Researcher: The target is a PadR family transcriptional regulator from the Terrabacteria group, and the site is a patch of helices and adjoining loops. The binder is a nanobody, numbered sequentially rather than by an antibody scheme.

Target: MRKRGRMQLDEQYAIRLSRLIEPAVLYLLGTGAAAHGYDLLSEVNAMGLTETQVDPGAVYRVLRQLEGEGAVASTWDTSGGGPARRNYELTELGRARLASWVTVIARRAEAMQEFAKHAQELLDKG

Starting nanobody: DVQLQASGGGSVQAGGSLRLSCVASQNISKVFGMGWYRQVPGSQRERVALIGRQGTNYAGSVEGRFTISRDNAKNSIYLQMNNLKPEDSAVYYCRALWKRPYWGQGTQVTVSS

Backbone model:
Amino acid sequence: MRKRGRMQLDEQYAIRLSRLIEPAVLYLLGTGAAAHGYDLLSEVNAMGLTETQVDPGAVYRVLRQLEGEGAVASTWDTSGGGPARRNYELTELGRARLASWVTVIARRAEAMQEFAKHAQELLDKG
Amino acid sequence: DVQLQASGGGSVQAGGSLRLSCVASQNISKVFGMGWYRQVPGSQRERVALIGRQGTNYAGSVEGRFTISRDNAKNSIYLQMNNLKPEDSAVYYCRALWKRPYWGQGTQVTVSS
Repeated sequence: MRKRGRMQLDEQYAIRLSRLIEPAVLYLLGTGAAAHGYDLLSEVNAMGLTETQVDPGAVYRVLRQLEGEGAVASTWDTSGGGPARRNYELTELGRARLASWVTVIARRAEAMQEFAKHAQELLDKG
Repeated sequence: DVQLQASGGGSVQAGGSLRLSCVASQNISKVFGMGWYRQVPGSQRERVALIGRQGTNYAGSVEGRFTISRDNAKNSIYLQMNNLKPEDSAVYYCRALWKRPYWGQGTQVTVSS
């Protein structure tokens, strides 16, 4: 039971970090940095917002969810020399969702920075 | 706006090496990522290598042969290309992801067999 409790907490932490795939994808689409799922994966991993390498399936699942909710739209891109690829674009609803993420992320980042500052000051008063 | 100046292209024999350089006009330590892309006529521009906050990644076709690196003091990234093959021939572009993607001018790499 206690081992399962620790594993559940570690699993919940990993799940929470993976929630940042969504704001990363929304941002990348909004900037035009990538439009295809595989390119989005490469950009998300380089960005490092999730702190760990992201499973390719997770990005495609996020894209499917966002499309189903109307936050992104897709078309088939046949302009390249290779097979057709699904091209994603950010919608107005997707921009609103990203704005909500910005608020949440900014607030959390501020709290974490303030905590680190105060904790360091405590340690320096030794 | 960010301006990017790429250099270091040229002609080499297969098996040879080249090093590309890209200098940015602004501080690159805070960008989400920089990288190298390449394009042959008639094809889409494709990723070669990215360098960001969490490290690097490479296209499968170049992994083990190419190394991307960053020198924040010089606002530069580099692409060391070893064991070059004719299929590596392309125009190479550097890119910085700031508030939007910014692209450098291309530099031609030609690998002859």

Modeller: Every structure and binding effect here is computed, not measured. Each round makes substitutions in the incumbent, the best nanobody so far.

Researcher: Does Leu50Lys/Leu97Phe undermine the starting design?

Modeller: Yes, predicted binding falls sharply. Leu50 in CDR2 rests against target Ser42, Glu43 and Ala46, and Leu97 in CDR3 against target Ala33. Added charge or bulk may fit poorly there, but the variant has no reliable pose to inspect.

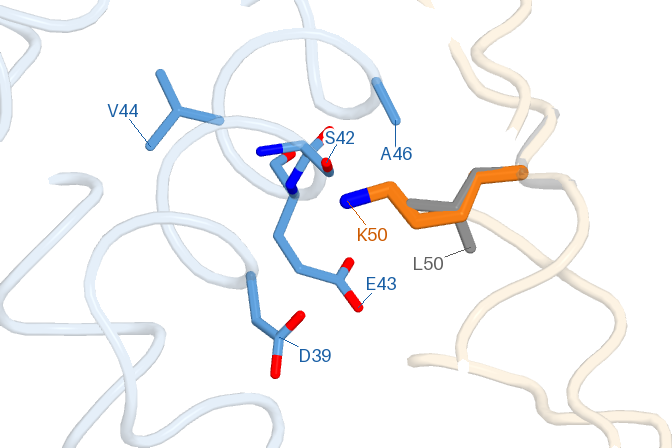
Leu50Lys overlaid on the earlier pose near target Ser42, Glu43 and Ala46, with the old side chain gray, the new orange and target residues blue. Here and below, any dashes link polar atoms that lie close in one sampled model; the description keeps to bonds found in a majority of the models.

Researcher: Is Phe32Asn/Leu97Thr predicted to be stronger, weaker or unchanged?

Modeller: Much weaker, with no dependable placement. Phe32 in CDR1 lies against target Tyr27 and Met47. Making both it and Leu97 smaller and polar probably sacrifices hydrophobic contact.

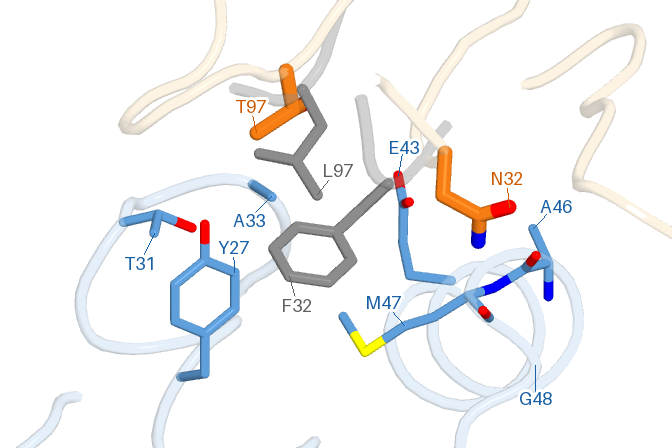
Phe32Asn/Leu97Thr overlaid on the earlier pose near target Tyr27, Ala33 and Met47.

Researcher: What does Arg53Thr/Arg95Gln do to the interaction?

Modeller: It greatly loosens the modelled interaction and leaves the pose uncertain. Arg53 contacts target Met47 and shares a backbone hydrogen bond with Ala46. Arg95 in CDR3 forms a salt bridge with target Glu43, which neutral glutamine cannot reproduce.

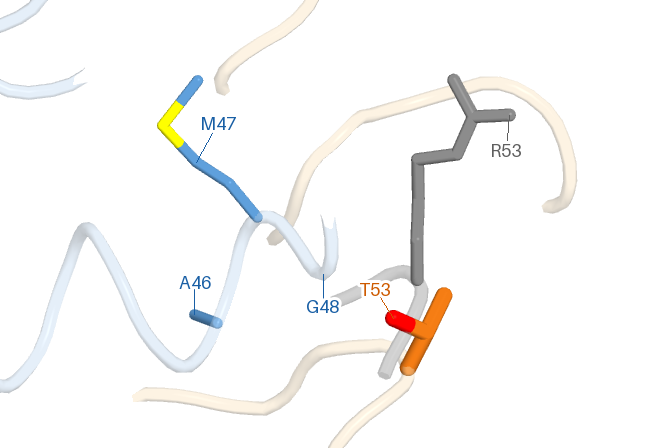
Arg53Thr beside target Ala46, Met47 and Gly48.

Researcher: Can Gly33Leu/Gln54Leu out-bind the incumbent?

Modeller: Yes, it is predicted to, and it takes over. Leu33 reaches target Ala46 and Met47, where glycine makes no steady contact. Leu54 keeps target Gly48 but gives up Glu51 and Thr52, and a backbone bond to target Ala46 passes from Arg53 to Gly55. The added nonpolar contact plausibly outweighs the losses.

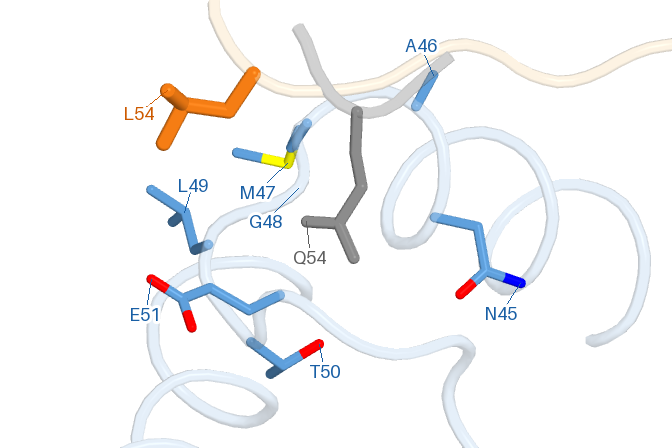
Gln54Leu near target Gly48 and Glu51.

Researcher: Does Gly52Met/Leu54Trp undercut that gain?

Modeller: Yes, severely in the prediction, and no trustworthy pose emerges. Gly52 bonds backbone to backbone with target Ala46, an approach that may leave no room for a side chain. Tryptophan could also crowd target Gly48.

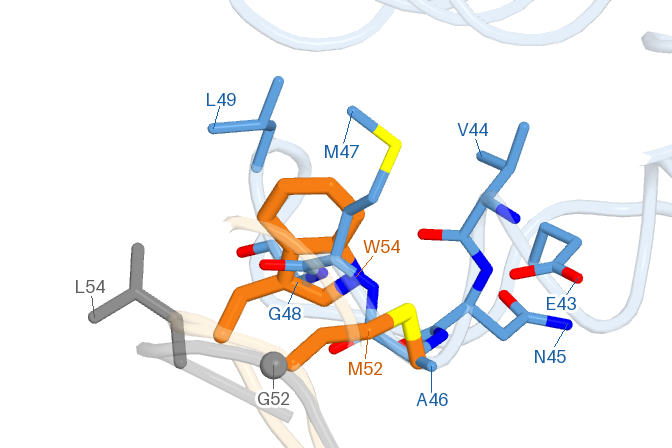
Gly52Met/Leu54Trp overlaid on the earlier pose near target Ala46 and Gly48.

Researcher: Where does Phe32Met/Lys99Thr belong: stronger, weaker or no change?

Modeller: Stronger, as computed, so it becomes the incumbent. Phe32 by now contacts only target Met47, whereas flexible, nonpolar Met32 also reaches Tyr27. Position 99 merely grazes the target either way, which suggests methionine matters more, though neither substitution is tested alone.

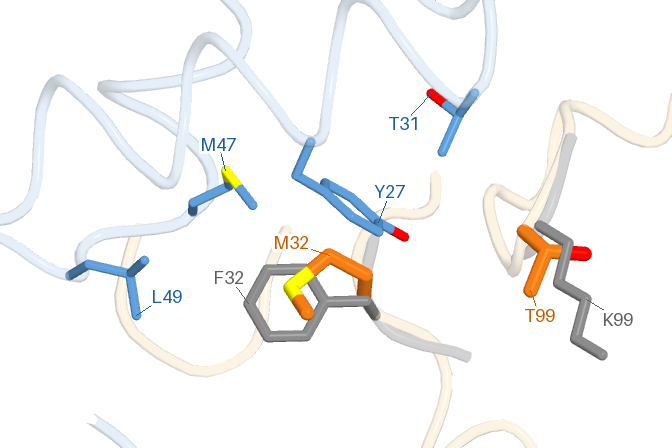
Phe32Met/Lys99Thr with target Tyr27, Thr31 and Met47.

Researcher: How does Leu50His/Ile51Gln affect the interaction?

Modeller: It is predicted to loosen it. His50 gains a hydrogen bond to target Glu43 but loses leucine's contact with Ser42, which now hydrogen-bonds to binder Asn57. Position 51 stays marginal. The extra polar bonds apparently cannot repay replacing two hydrophobic residues.

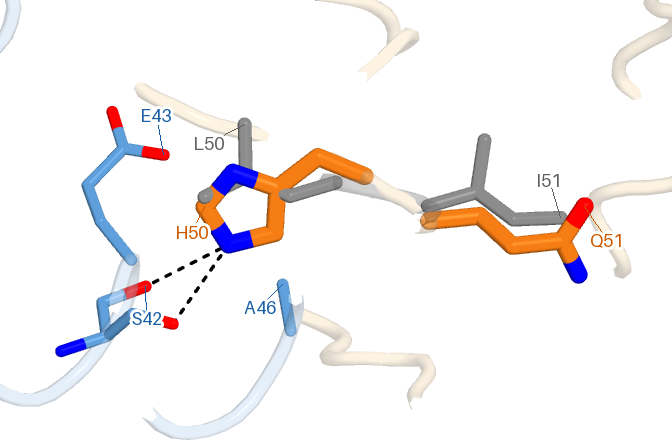
Leu50His/Ile51Gln with target Ser42, Glu43 and Ala46.

Researcher: Can Gly52Asn/Leu97Met beat the incumbent?

Modeller: No, its predicted binding falls far short, without a credible pose. Asparagine may obstruct Gly52's approach to target Ala46, while methionine replaces a branched side chain seated against target Thr31 and Ala33.

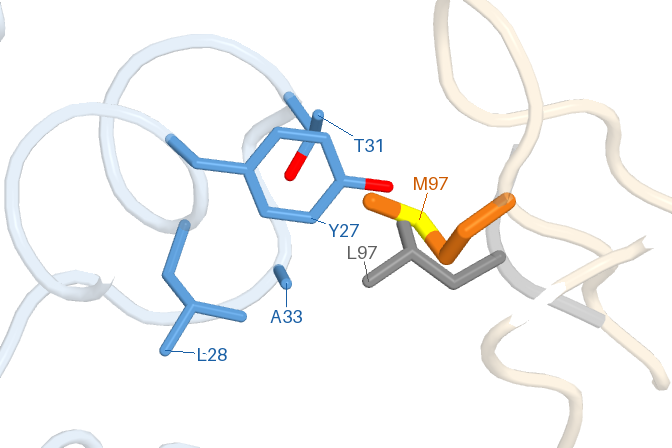
Leu97Met near target Thr31 and Ala33.

Researcher: Does Leu50Ser/Gly52Leu undermine what the incumbent does well?

Modeller: Yes, heavily, by the prediction. Ser50 hydrogen-bonds to the backbone of target Ala46 but no longer covers Ser42 and Glu43. Leu52 meets target Met47 but lacks glycine's backbone bond, and Leu54 leaves target Gly48. CDR2 seems to sit differently.

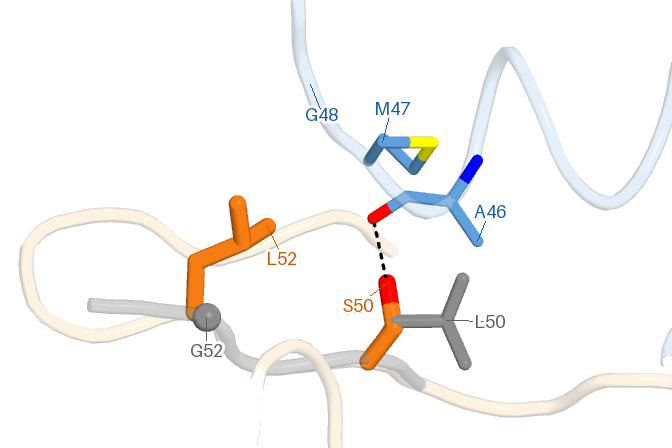
Leu50Ser/Gly52Leu near target Ala46, Met47 and Gly48, with the old binder overlaid on the new pose.

Researcher: Classify Leu33Ile/Asn57Thr: stronger, weaker or unchanged?

Modeller: About unchanged in predicted binding, so the incumbent stays. Ile33 keeps target Glu43 and Met47 but loses Ala46. Thr57 in CDR2 adds contact with target Asn45 and a hydrogen bond to the Ser42 backbone. These modest changes may cancel.

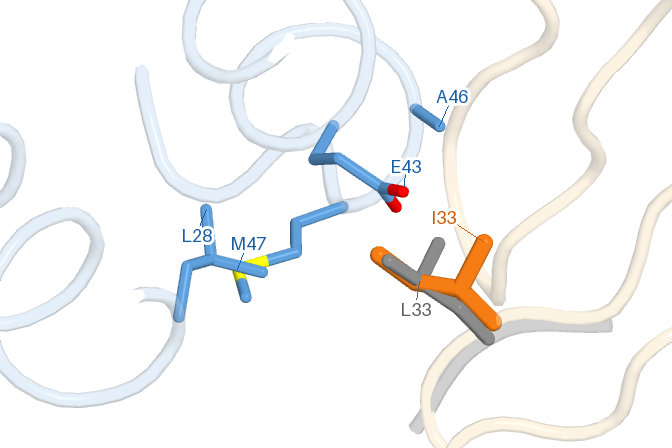
Leu33Ile with target Glu43, Ala46 and Met47.

Researcher: What does Leu97Thr/Arg100Glu do to binding?

Modeller: It weakens the computed interaction. Shorter Thr97 keeps target Thr31 but loses Ala33, and position 100 only brushes Thr31 with either charge. Arg95 gains a bond to the backbone of target Ala33, but Met32 loses target Met47. Reduced nonpolar contact is a likely cause.

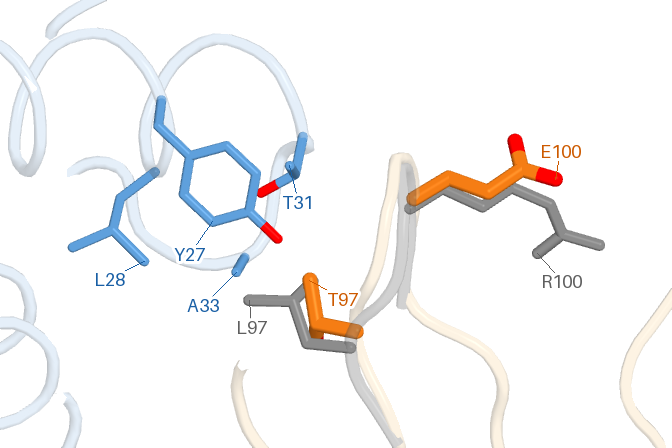
Leu97Thr/Arg100Glu near target Thr31 and Ala33.

Researcher: Can Met32Tyr/Trp98Gly out-bind the incumbent?

Modeller: Yes, in the prediction, and both substitutions carry forward. Tyr32 keeps target Tyr27 and Met47. Position 98 bonds to target Tyr27 through its backbone, which glycine preserves. Leu33 loses target Glu43 and no contact is gained, so the contacts don't explain the improvement.

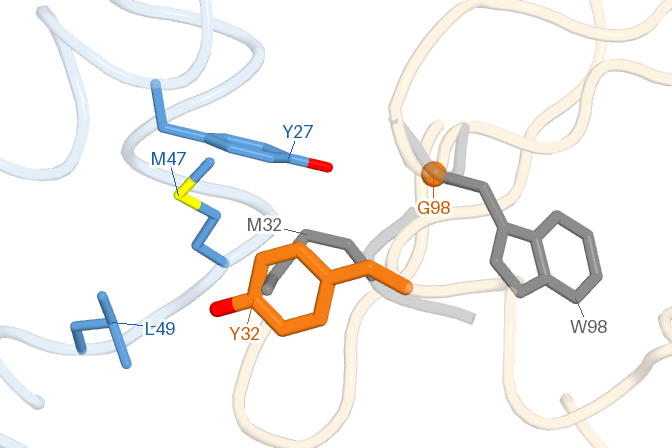
Met32Tyr/Trp98Gly with target Tyr27, Met47 and Leu49.

Researcher: Does Leu54Asp/Arg95Tyr undermine this incumbent?

Modeller: Yes, expected binding drops steeply. Charged Asp54 only skims target Met47 and Gly48, losing leucine's closer fit against Gly48. Tyr95 hydrogen-bonds to target Glu43 but cannot pair with its charge as arginine does. Either loss could matter.

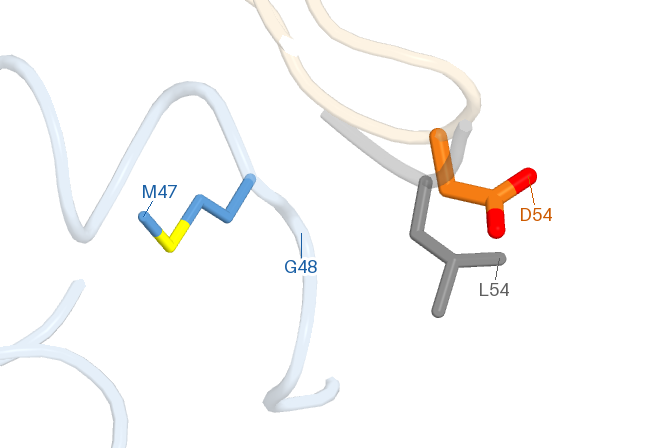
Leu54Asp beside target Met47 and Gly48.

Researcher: Is Arg95Lys/Gly98Tyr stronger, weaker or the same?

Modeller: Far weaker, as modelled. Lys95 retains the salt bridge to target Glu43 and adds a bond to the Ala33 backbone, but Tyr98 loses the backbone bond to target Tyr27. Binder Tyr32, Leu33 and Tyr37 also lose target Tyr27, Met47 and Glu43, respectively. Keeping the charge appears insufficient.

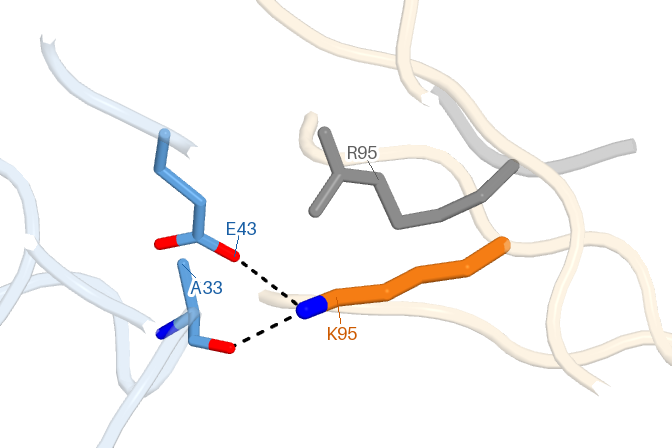
Arg95Lys with target Ala33 and Glu43.

Researcher: How does Gly52Val/Leu54Pro change the interaction?

Modeller: It is predicted to loosen it drastically, leaving no settled pose. Branched valine may block the backbone approach to target Ala46, and proline may distort the loop that holds Leu54 against target Gly48.

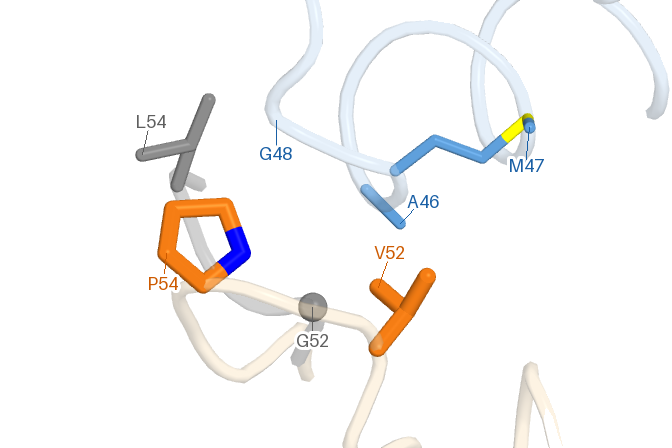
Gly52Val/Leu54Pro near target Ala46, Met47 and Gly48.

Researcher: Can Asn57His/Arg100Leu surpass the incumbent?

Modeller: No, it falls well short in predicted binding and cannot be placed reliably. Asn57 sits against target Ser42 and Ala46, where a ring may be too large. Arg100 hardly reaches target Thr31, though its replacement could act indirectly.

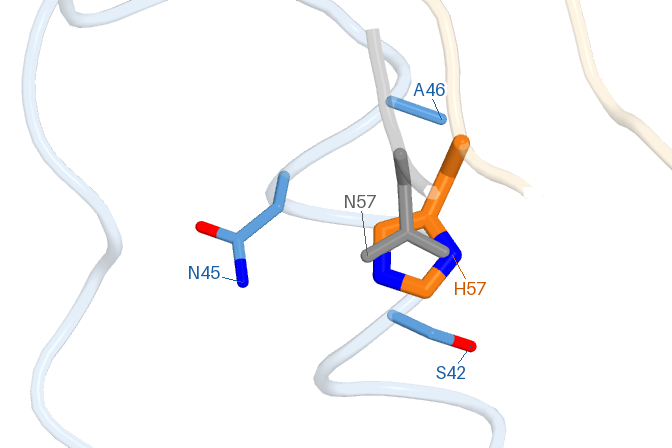
Asn57His beside target Ser42, Asn45 and Ala46.

Researcher: Which design is best overall?

Modeller: The one carrying Phe32Tyr/Gly33Leu/Gln54Leu/Trp98Gly/Lys99Thr. It has a confidently modelled interface and is predicted to bind far better than the start.

Final nanobody: DVQLQASGGGSVQAGGSLRLSCVASQNISKVYLMGWYRQVPGSQRERVALIGRLGTNYAGSVEGRFTISRDNAKNSIYLQMNNLKPEDSAVYYCRALGTRPYWGQGTQVTVSS

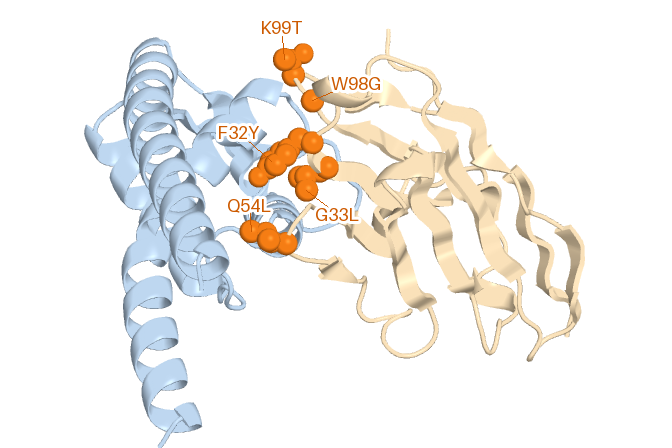
The final complex, with the target pale blue, the binder pale orange and side chains that differ from the start as orange spheres.

Researcher: What does this target want from a binder?

Modeller: The predictions favor largely nonpolar cover: binder Tyr32 over target Tyr27 and Met47, with leucines at 33 against Met47, 50 against Ser42, Glu43 and Ala46, 54 against Gly48, and 97 against Thr31 and Ala33. The favored polar contacts pair target Glu43 with binder Arg95 and framework Tyr37, and target Ser42 with framework Arg47 and a compact asparagine or threonine at 57. Glycines at 52 and 55 offer backbone bonds to target Ala46, as Gly98 does to target Tyr27.

Because the substitutions come in pairs, individual blame is an inference. Still, every variant that replaces Leu50, Gly52, Arg95 or Leu97 fares worse, so the predictions argue against polar residues at 50, side chains at 52, and giving up arginine at 95 or leucine at 97.